Researcher: How does a binder grip a surface where a few hydrophobic side chains lie among many charged ones, along a helix and the loop before it? That is the problem posed by this site on a DUF1284 domain-containing protein from Archaeoglobales.

The target sequence is: MVRFRGHHLICLHFFKGEGYNREFVENLLRALKDAERTGVEVVDGADDVCATCPHNSSGVCAYSSTADAEIRELDKLALNLLSISPGSKVSWSEIRAKIPEIMDVWRQKACTTCDWRNVCHAERSNHRVGSSKHNSKASNNPRDY

The starting 93-residue minibinder is: SRLARLRRIKRVAEQLLDAIDEDEDRGLRNLTRYMIEFVQERIDRRENGQPIEANEEFYERLEDYMDLLRMQLEEEGDEELGRIFDELADIAQ

Predicted starting complex, target first:
């Protein structure tokens, strides 16, 4: 069972291959596959994604002097929006079903200052005009369940 | 040969990368670039006689890239990208 912190429960639904480096991206691919198969244990602090993050310094985000505190606040916001507590064991599809309801708030409060904002698809401002341009094949896309 | 197959995988993956619009699909390009690097690393190790990952483990990791690429390309609906990916998938299996 893969371990995800609060903001990863939201943001990883929009992962499209962008990341810090290849090792980090490969870990994400594996973590997402595991989340689909076995579900997720919700944790406090550094999780299985953080384990390969180049900015993880012994379980603390060292991206900047304030990053760890900012990310922990994002975790709290995410868990509040999702109505989930640390220690919970949840299915990935259960969390995915909640995403449409909470995304406007998340986008407004979290995404506006995110360094991944311009490359992440979480803002629904898809860089591709008309996000439905591939609709005939998208009906078989796992994300359309 | 196994090395020849790796070189074919790399070549077709490079064709896929060249066909992806740089400004439109940065994540798709990045994923493809990382897959190329992953394959190139194995080519280099084989050419230099260095230790390599077991064949099964290597192709399992390659499939992780391929699965996400497949999902994203199906969302794109681009027929040219889909054709190139289908060729890549045929070689990699």

Modeller: The target's loop presents Phe15, Lys16, Gly17 and Glu18, while its helix mixes Val25 and Leu29 with Arg22, Glu26, Arg30 and Lys33. The binder faces them with its second and third helices. All structures and binding changes here are computed predictions, not measurements. Each trial is compared with the reference, the best design so far.

Researcher: The first trial changes Gly77 to Glu, in a binder loop with no lasting target contact. Does the variant retain less predicted affinity than the reference?

Modeller: No, about the same. Glu77 finds no partner either. The binder repositions and its Asp67 loses a salt bridge to target Lys33, at no apparent cost. The starting design remains the reference.

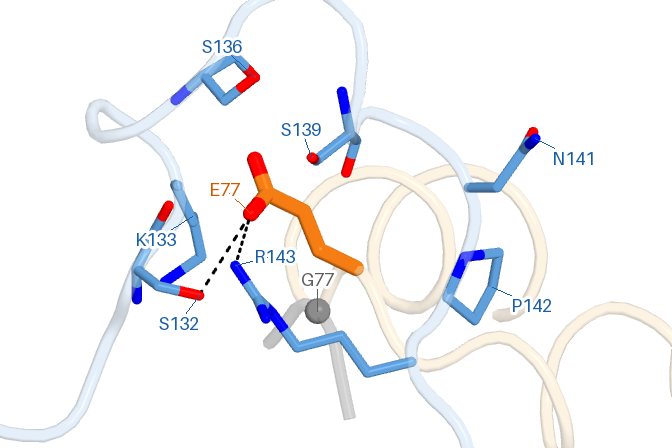
Gly77 to Glu near target Ser132, Lys133 and Arg143, with the old residue gray, the new one orange and target residues blue. Throughout, dashed lines are the polar contacts of just the one model drawn; a bond that most other predictions lack is treated as absent in the text.

Researcher: Evaluate Glu76 to Ala. This third-helix glutamate has no regular partner on the target.

Modeller: It probably matches the reference. Alanine also stays clear, so the lost charge seems to have contributed little. The substitution is not kept.

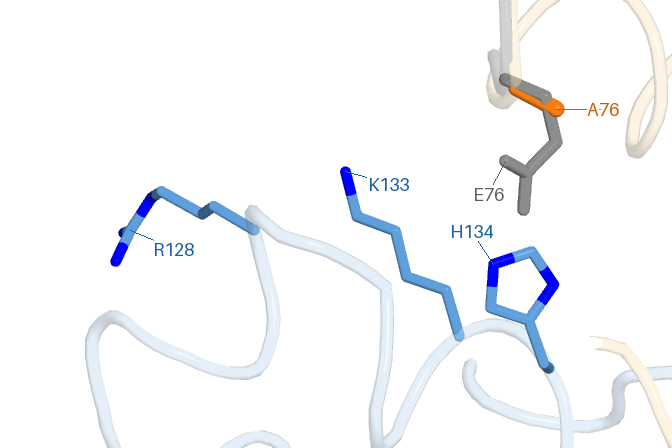
Glu76 to Ala, with target Arg128, Lys133 and His134.

Researcher: Tyr34, in the second helix, rests against target Asn21, Arg22 and Val25. Does predicted binding survive Tyr34 to His intact?

Modeller: No, it weakens greatly, and the variant cannot be placed reliably on the target. Histidine is aromatic but smaller and more polar, so it may cover Val25 and the hydrocarbon stem of Arg22 poorly. Tyrosine stays.

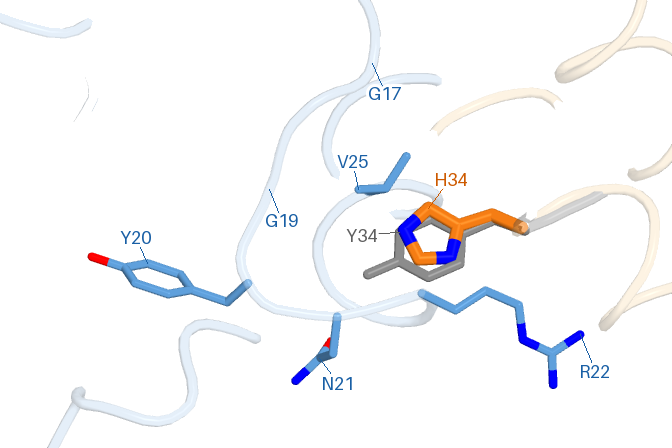
Tyr34 to His, laid onto the earlier pose, with target Asn21, Arg22 and Val25.

Researcher: Asn30, also in the second helix, hydrogen-bonds to the backbone of target Gly17 and touches Glu18. How would Asn30 to Pro change engagement?

Modeller: Predicted engagement is essentially unchanged. Proline still touches Glu18 but cannot donate the hydrogen bond. As the binder resettles, its Asp25 gains a backbone hydrogen bond to target His121, while its Arg26 nears the similarly charged target Lys16. Gains and losses may cancel, and the reference stands.

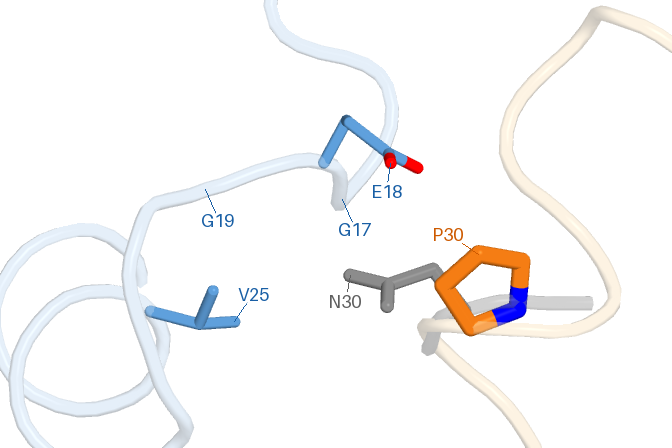
Asn30 to Pro, with target Gly17, Glu18 and Gly19.

Researcher: Glu37, further along that helix, only grazes target Arg22. Should I expect Glu37 to Trp to leave binding intact, or change it?

Modeller: Expect a large change for the worse, with no dependable bound arrangement. So slight a contact does not explain that alone. Perhaps the bulky indole crowds Arg22 while removing a favorable charge nearby. Glutamate stays.

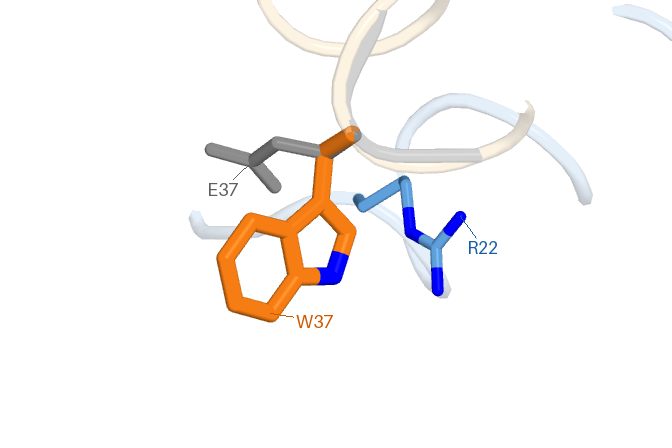
Glu37 to Trp, laid onto the earlier pose, with target Arg22.

Researcher: Glu24 sits in a binder loop, away from the target. Does the Glu24 to Lys variant retain less affinity?

Modeller: No, it is predicted to retain about the same. Lysine makes no persistent contact either, which is presumably why reversing the charge matters so little. The reference is unchanged.

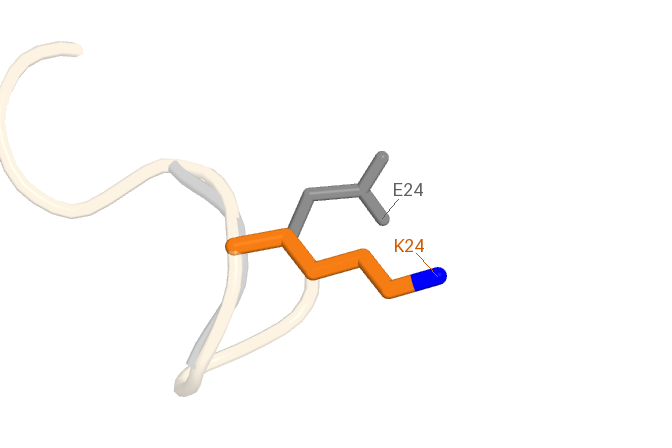
Glu24 to Lys, with the old binder laid onto the new pose and no target residue near enough to draw.

Researcher: Evaluate Glu41 to Asp. This second-helix glutamate forms a salt bridge with target Arg22.

Modeller: It probably performs like the reference. The shorter aspartate scarcely reaches Arg22. In the adjusted pose, binder Gly27 gains a backbone hydrogen bond to target Glu18, and binder Leu31 leaves target Gly17. The bridge appears dispensable, though the substitution brings no gain and is dropped.

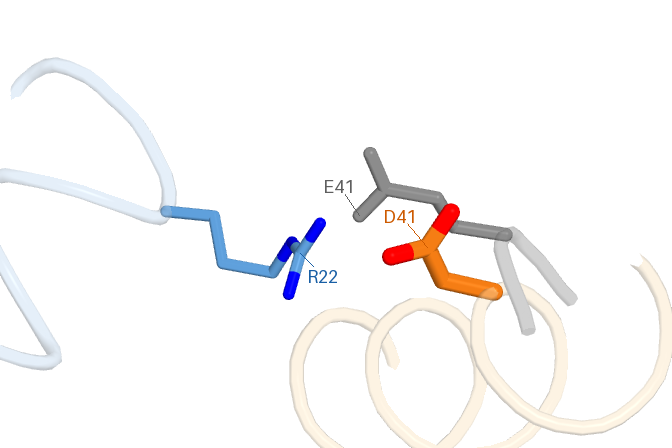
Glu41 to Asp, with target Arg22.

Researcher: Phe38, in the second helix, brushes target Arg22 and Glu26. Does binding survive Phe38 to Asp intact?

Modeller: Yes, roughly intact in the prediction. Asp38 forms a salt bridge with Arg22 but also lies near the negative Glu26. The binder moves, gaining contacts such as its Glu60 with target Lys33 and losing others, including its Asn30 hydrogen bond. These probably offset each other, so the reference holds.

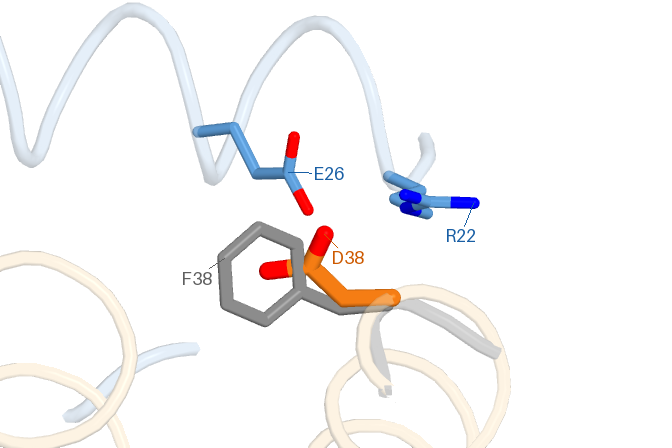
Phe38 to Asp, with the old binder laid onto the new pose, beside target Arg22 and Glu26.

Researcher: How would Tyr34 to Phe change engagement, given the tyrosine's contacts with target Asn21, Arg22 and Val25?

Modeller: Computed engagement stays about level. Despite some movement of the binder, phenylalanine meets the same residues. That suggests the ring does the work and the hydroxyl is optional. With no gain, tyrosine remains.

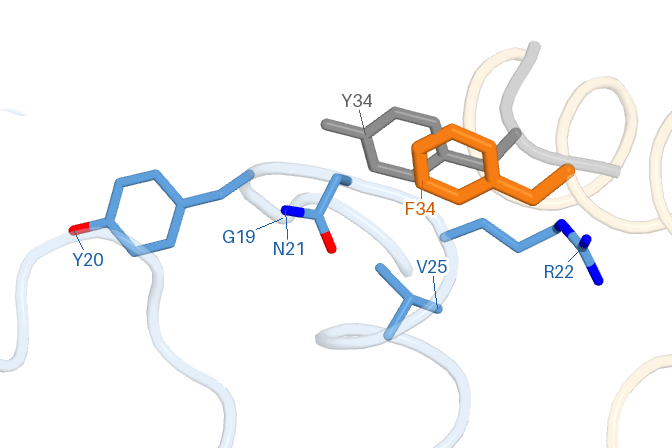
Tyr34 to Phe, with target Asn21, Arg22 and Val25.

Researcher: Leu31, in the second helix, lies against target Gly17 and Leu29. Should I expect Leu31 to Gln to leave binding intact, or change it?

Modeller: Expect it to become far worse, with no trustworthy placement of the binder. Glutamine is similar in size, but burying its amide against a leucine probably sacrifices hydrogen bonds to water without replacing them. Leucine stays.

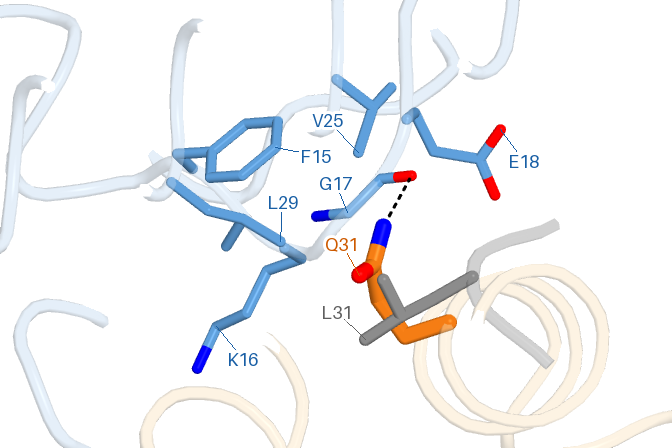
Leu31 to Gln, with target Phe15, Gly17, Val25 and Leu29.

Researcher: Tyr34 to Glu puts an acid in place of the ring that covers target Asn21, Arg22 and Val25. Does this variant retain less affinity?

Modeller: Yes, much less is predicted, and no convincing complex emerges. Glutamate could in principle pair with Arg22, but as with histidine, the likely trouble is a polar group where a broad hydrophobic face belongs. It is discarded.

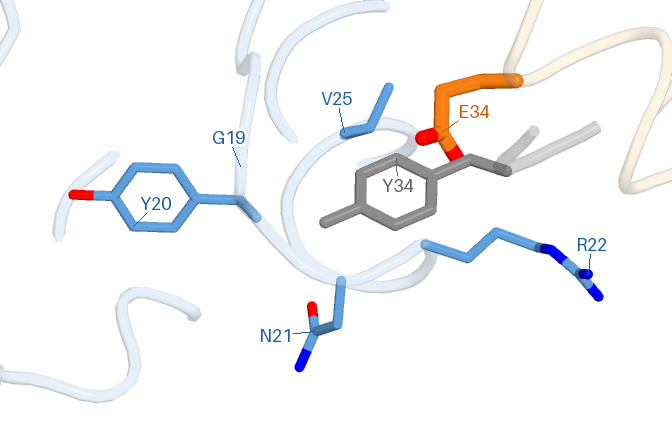
Tyr34 to Glu, with target Asn21, Arg22 and Val25.

Researcher: Evaluate Met71 to Trp. The methionine is in the third helix and has no consistent target contact.

Modeller: It probably ties with the reference. Tryptophan reaches target Lys16, but binder Asp67 loses its salt bridge to target Lys33. An added contact need not be a net gain, and the starting design is still the reference.

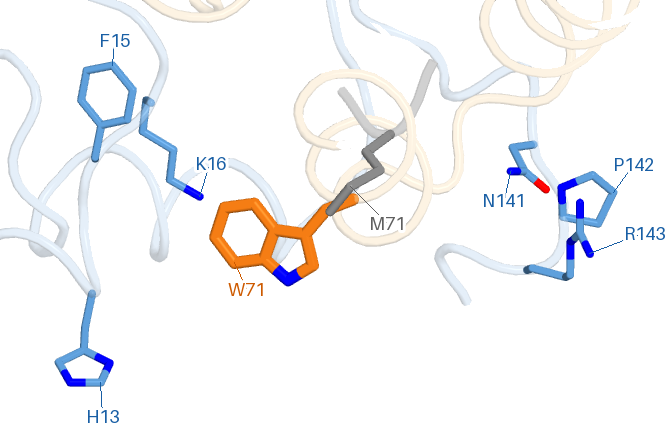
Met71 to Trp, with target Phe15, Lys16 and Arg143.

Researcher: Its neighbor Gln72 leans on target Lys16 and hydrogen-bonds to that residue's backbone. Does binding survive Gln72 to Met intact?

Modeller: Yes, and it is predicted to improve. The pose adjusts, and methionine keeps the contact with Lys16 without the hydrogen bond. Lysine has a long hydrocarbon stem, which a flexible nonpolar side chain may suit better than an amide that is costly to strip of water. The Met72 design becomes the reference.

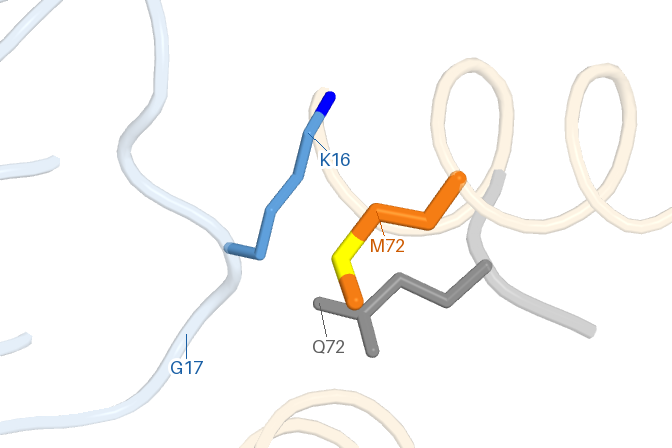
Gln72 to Met, with target Lys16 and Gly17.

Researcher: Asp23, in a binder loop, makes glancing contact with target Asn140. How would Asp23 to Ser change engagement?

Modeller: It leaves modelled engagement about where it is. Serine loses that faint contact, which probably supplied little. The substitution is not carried forward.

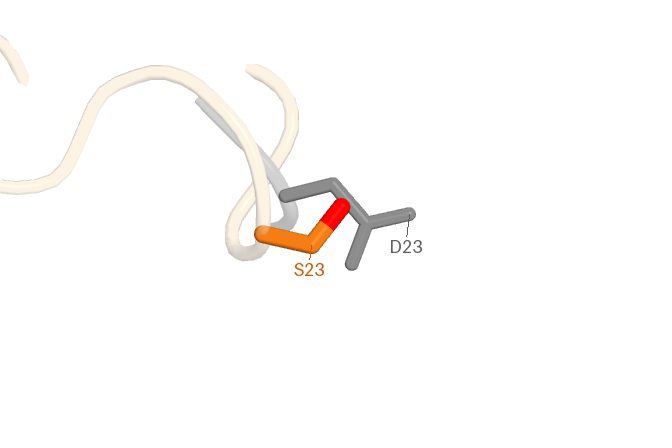
Asp23 to Ser, with the old binder laid onto the new pose and no target residue within drawing range.

Researcher: Tyr34 still sits against target Asn21, Arg22 and Val25. Should I expect Tyr34 to Leu to leave binding intact, or change it?

Modeller: Expect a change for the worse. Leucine keeps Arg22 and Val25 but loses Asn21. The binder shifts, its Leu31 parting from target Leu29 and its Glu37 gaining a backbone hydrogen bond with Arg22. The drop is milder than with histidine or glutamate, so hydrophobicity seems to help, but a broad, flat ring apparently fits better. Tyrosine stays.

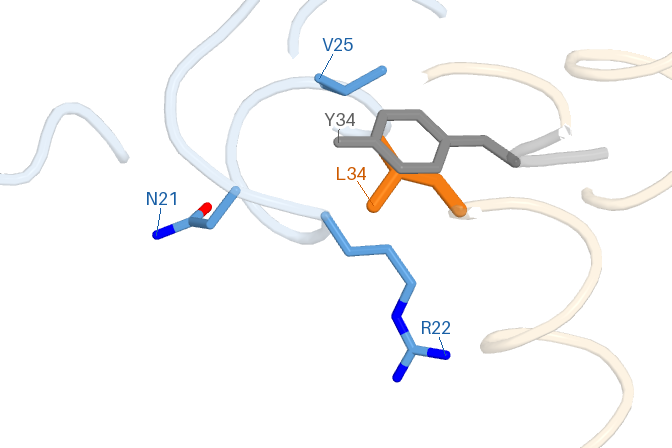
Tyr34 to Leu, with target Asn21, Arg22 and Val25.

Researcher: Glu79, in the fourth helix, has no settled contact with the target. Does the Glu79 to Tyr variant retain less affinity?

Modeller: No, its predicted affinity is about equal. The ring finds no lasting partner, so it presumably has nothing to add. The reference stands.

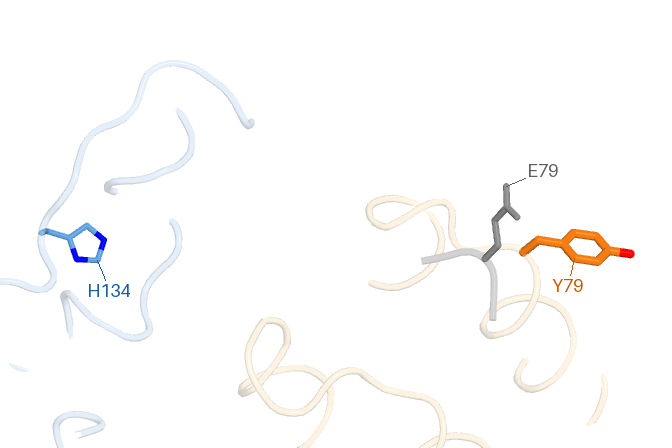
Glu79 to Tyr, with target His134.

Researcher: Evaluate Tyr34 to Arg, Glu75 to Tyr and Glu76 to Trp together. Tyr34 covers target Asn21, Arg22 and Val25. In the third helix, Glu75 forms a salt bridge with target Lys16, and Glu76 now skims target Arg128 and Ser132.

Modeller: The combination probably falls far below the reference, and its position on the target is uncertain. Arginine at 34 would put a positive charge beside Arg22, and polar residues have fared badly there. But the Lys16 bridge also goes and bulky rings arrive, so no single substitution can be blamed. None is kept.

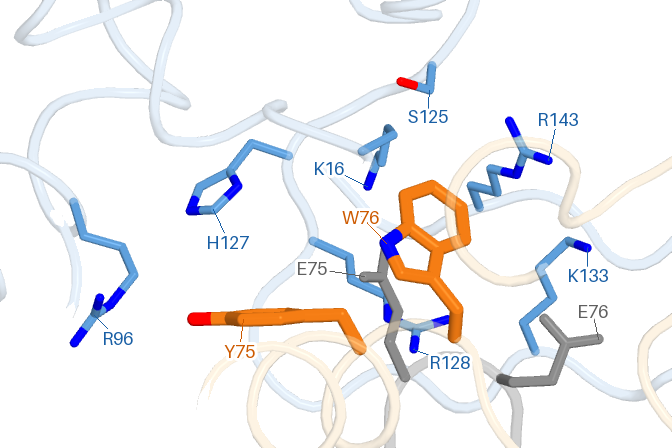
Glu75 to Tyr and Glu76 to Trp, with target Lys16, Arg128 and Lys133.

Researcher: Phe38 still touches target Arg22 and Glu26 only lightly. Does binding survive Phe38 to Leu intact?

Modeller: Yes, and the prediction improves. Leucine touches them just as lightly. The binder moves, its Arg61 approaching the positive target Arg22 and its Leu31 losing target Leu29, none of which explains a gain. A smaller side chain may help the helix settle, but aspartate brought no benefit, so size alone is unlikely to be the answer. Leu38 joins Met72 in the reference.

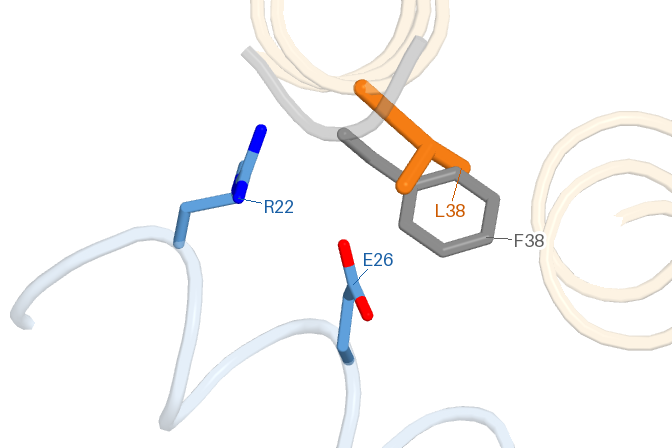
Phe38 to Leu, with target Arg22 and Glu26.

Researcher: How would Arg5 to Lys, Leu68 to Phe and Gln93 to Asn together change engagement? Leu68, in the third helix, rests on target Phe15 and Leu29. Arg5 in the first helix and Gln93 at the chain's end have no regular target partners.

Modeller: They are predicted to strengthen it. Phe68 keeps the same partners and may fill that hydrophobic patch more fully. Lys5 meets target Tyr145, and Asn93 grazes target Ser139, Asn141 and Arg143. In the new pose, binder Arg2 also touches Tyr145 and forms a salt bridge with target Asp144, while binder Glu37 and Asp64 lose packing against target Arg22 and Leu29, respectively. The credit cannot be divided among the substitutions, and all are carried forward.

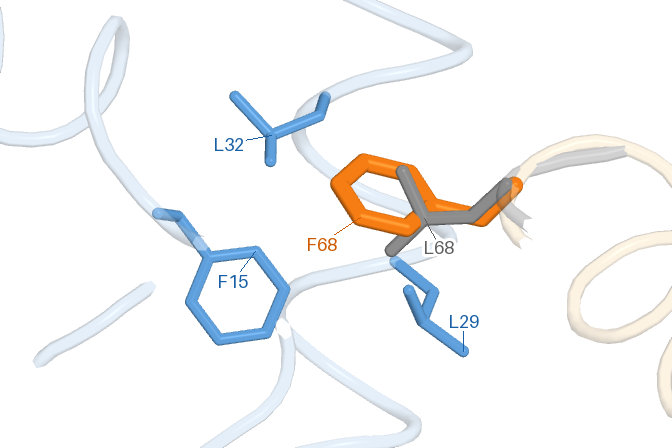
Leu68 to Phe, with the old binder laid onto the new pose, beside target Phe15, Leu29 and Leu32.

Researcher: Which design is best overall?

Modeller: That one, carrying Lys5, Leu38, Phe68, Met72 and Asn93. It is predicted to bind far better than the starting design, with a confidently modelled interface.

Its sequence is: SRLAKLRRIKRVAEQLLDAIDEDEDRGLRNLTRYMIELVQERIDRRENGQPIEANEEFYERLEDYMDFLRMMLEEEGDEELGRIFDELADIAN

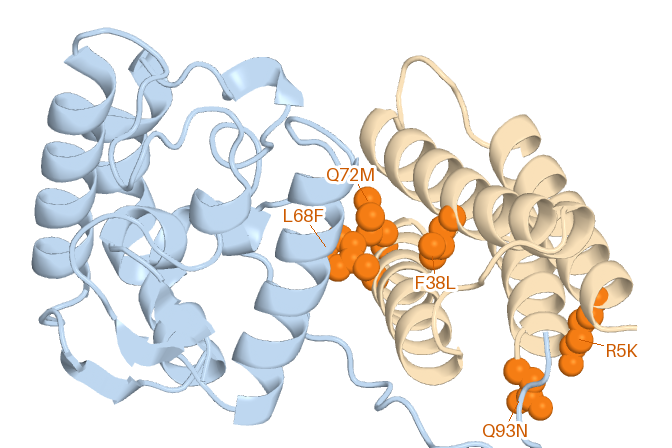
The final complex, with the target pale blue, the binder pale orange and side chains that differ from the start as orange spheres.

Researcher: What does this target want from a binder?

Modeller: The predictions favor a hydrophobic center. That means tyrosine or phenylalanine at binder position 34 over target Asn21, Arg22 and Val25, and leucine at 31 against target Gly17 and Leu29. They also favor methionine at 72 beside target Lys16 and, for unclear reasons, leucine at 38. Phenylalanine at 68 covers target Phe15 and Leu29, though its own contribution is not isolated.

Complementary charges surround that center in the final model. Binder Glu37 and Glu41 pair with target Arg22, binder Arg61 with target Glu26, binder Asp64 with target Arg30 and Lys33, and binder Glu75 with target Lys16. The bridges from binder Glu41 and Asp67 can each be lost with little predicted effect. The target's terminal Tyr145 also nestles among binder Leu6, Ile9, Phe58, Tyr59 and Leu62, although no trial isolates the value of that contact.

The predictions argue against polar replacements at 31 or 34, leucine in place of the ring at 34, and tryptophan at 37. They show little to gain from single substitutions at outlying positions such as 23, 24, 76, 77 and 79.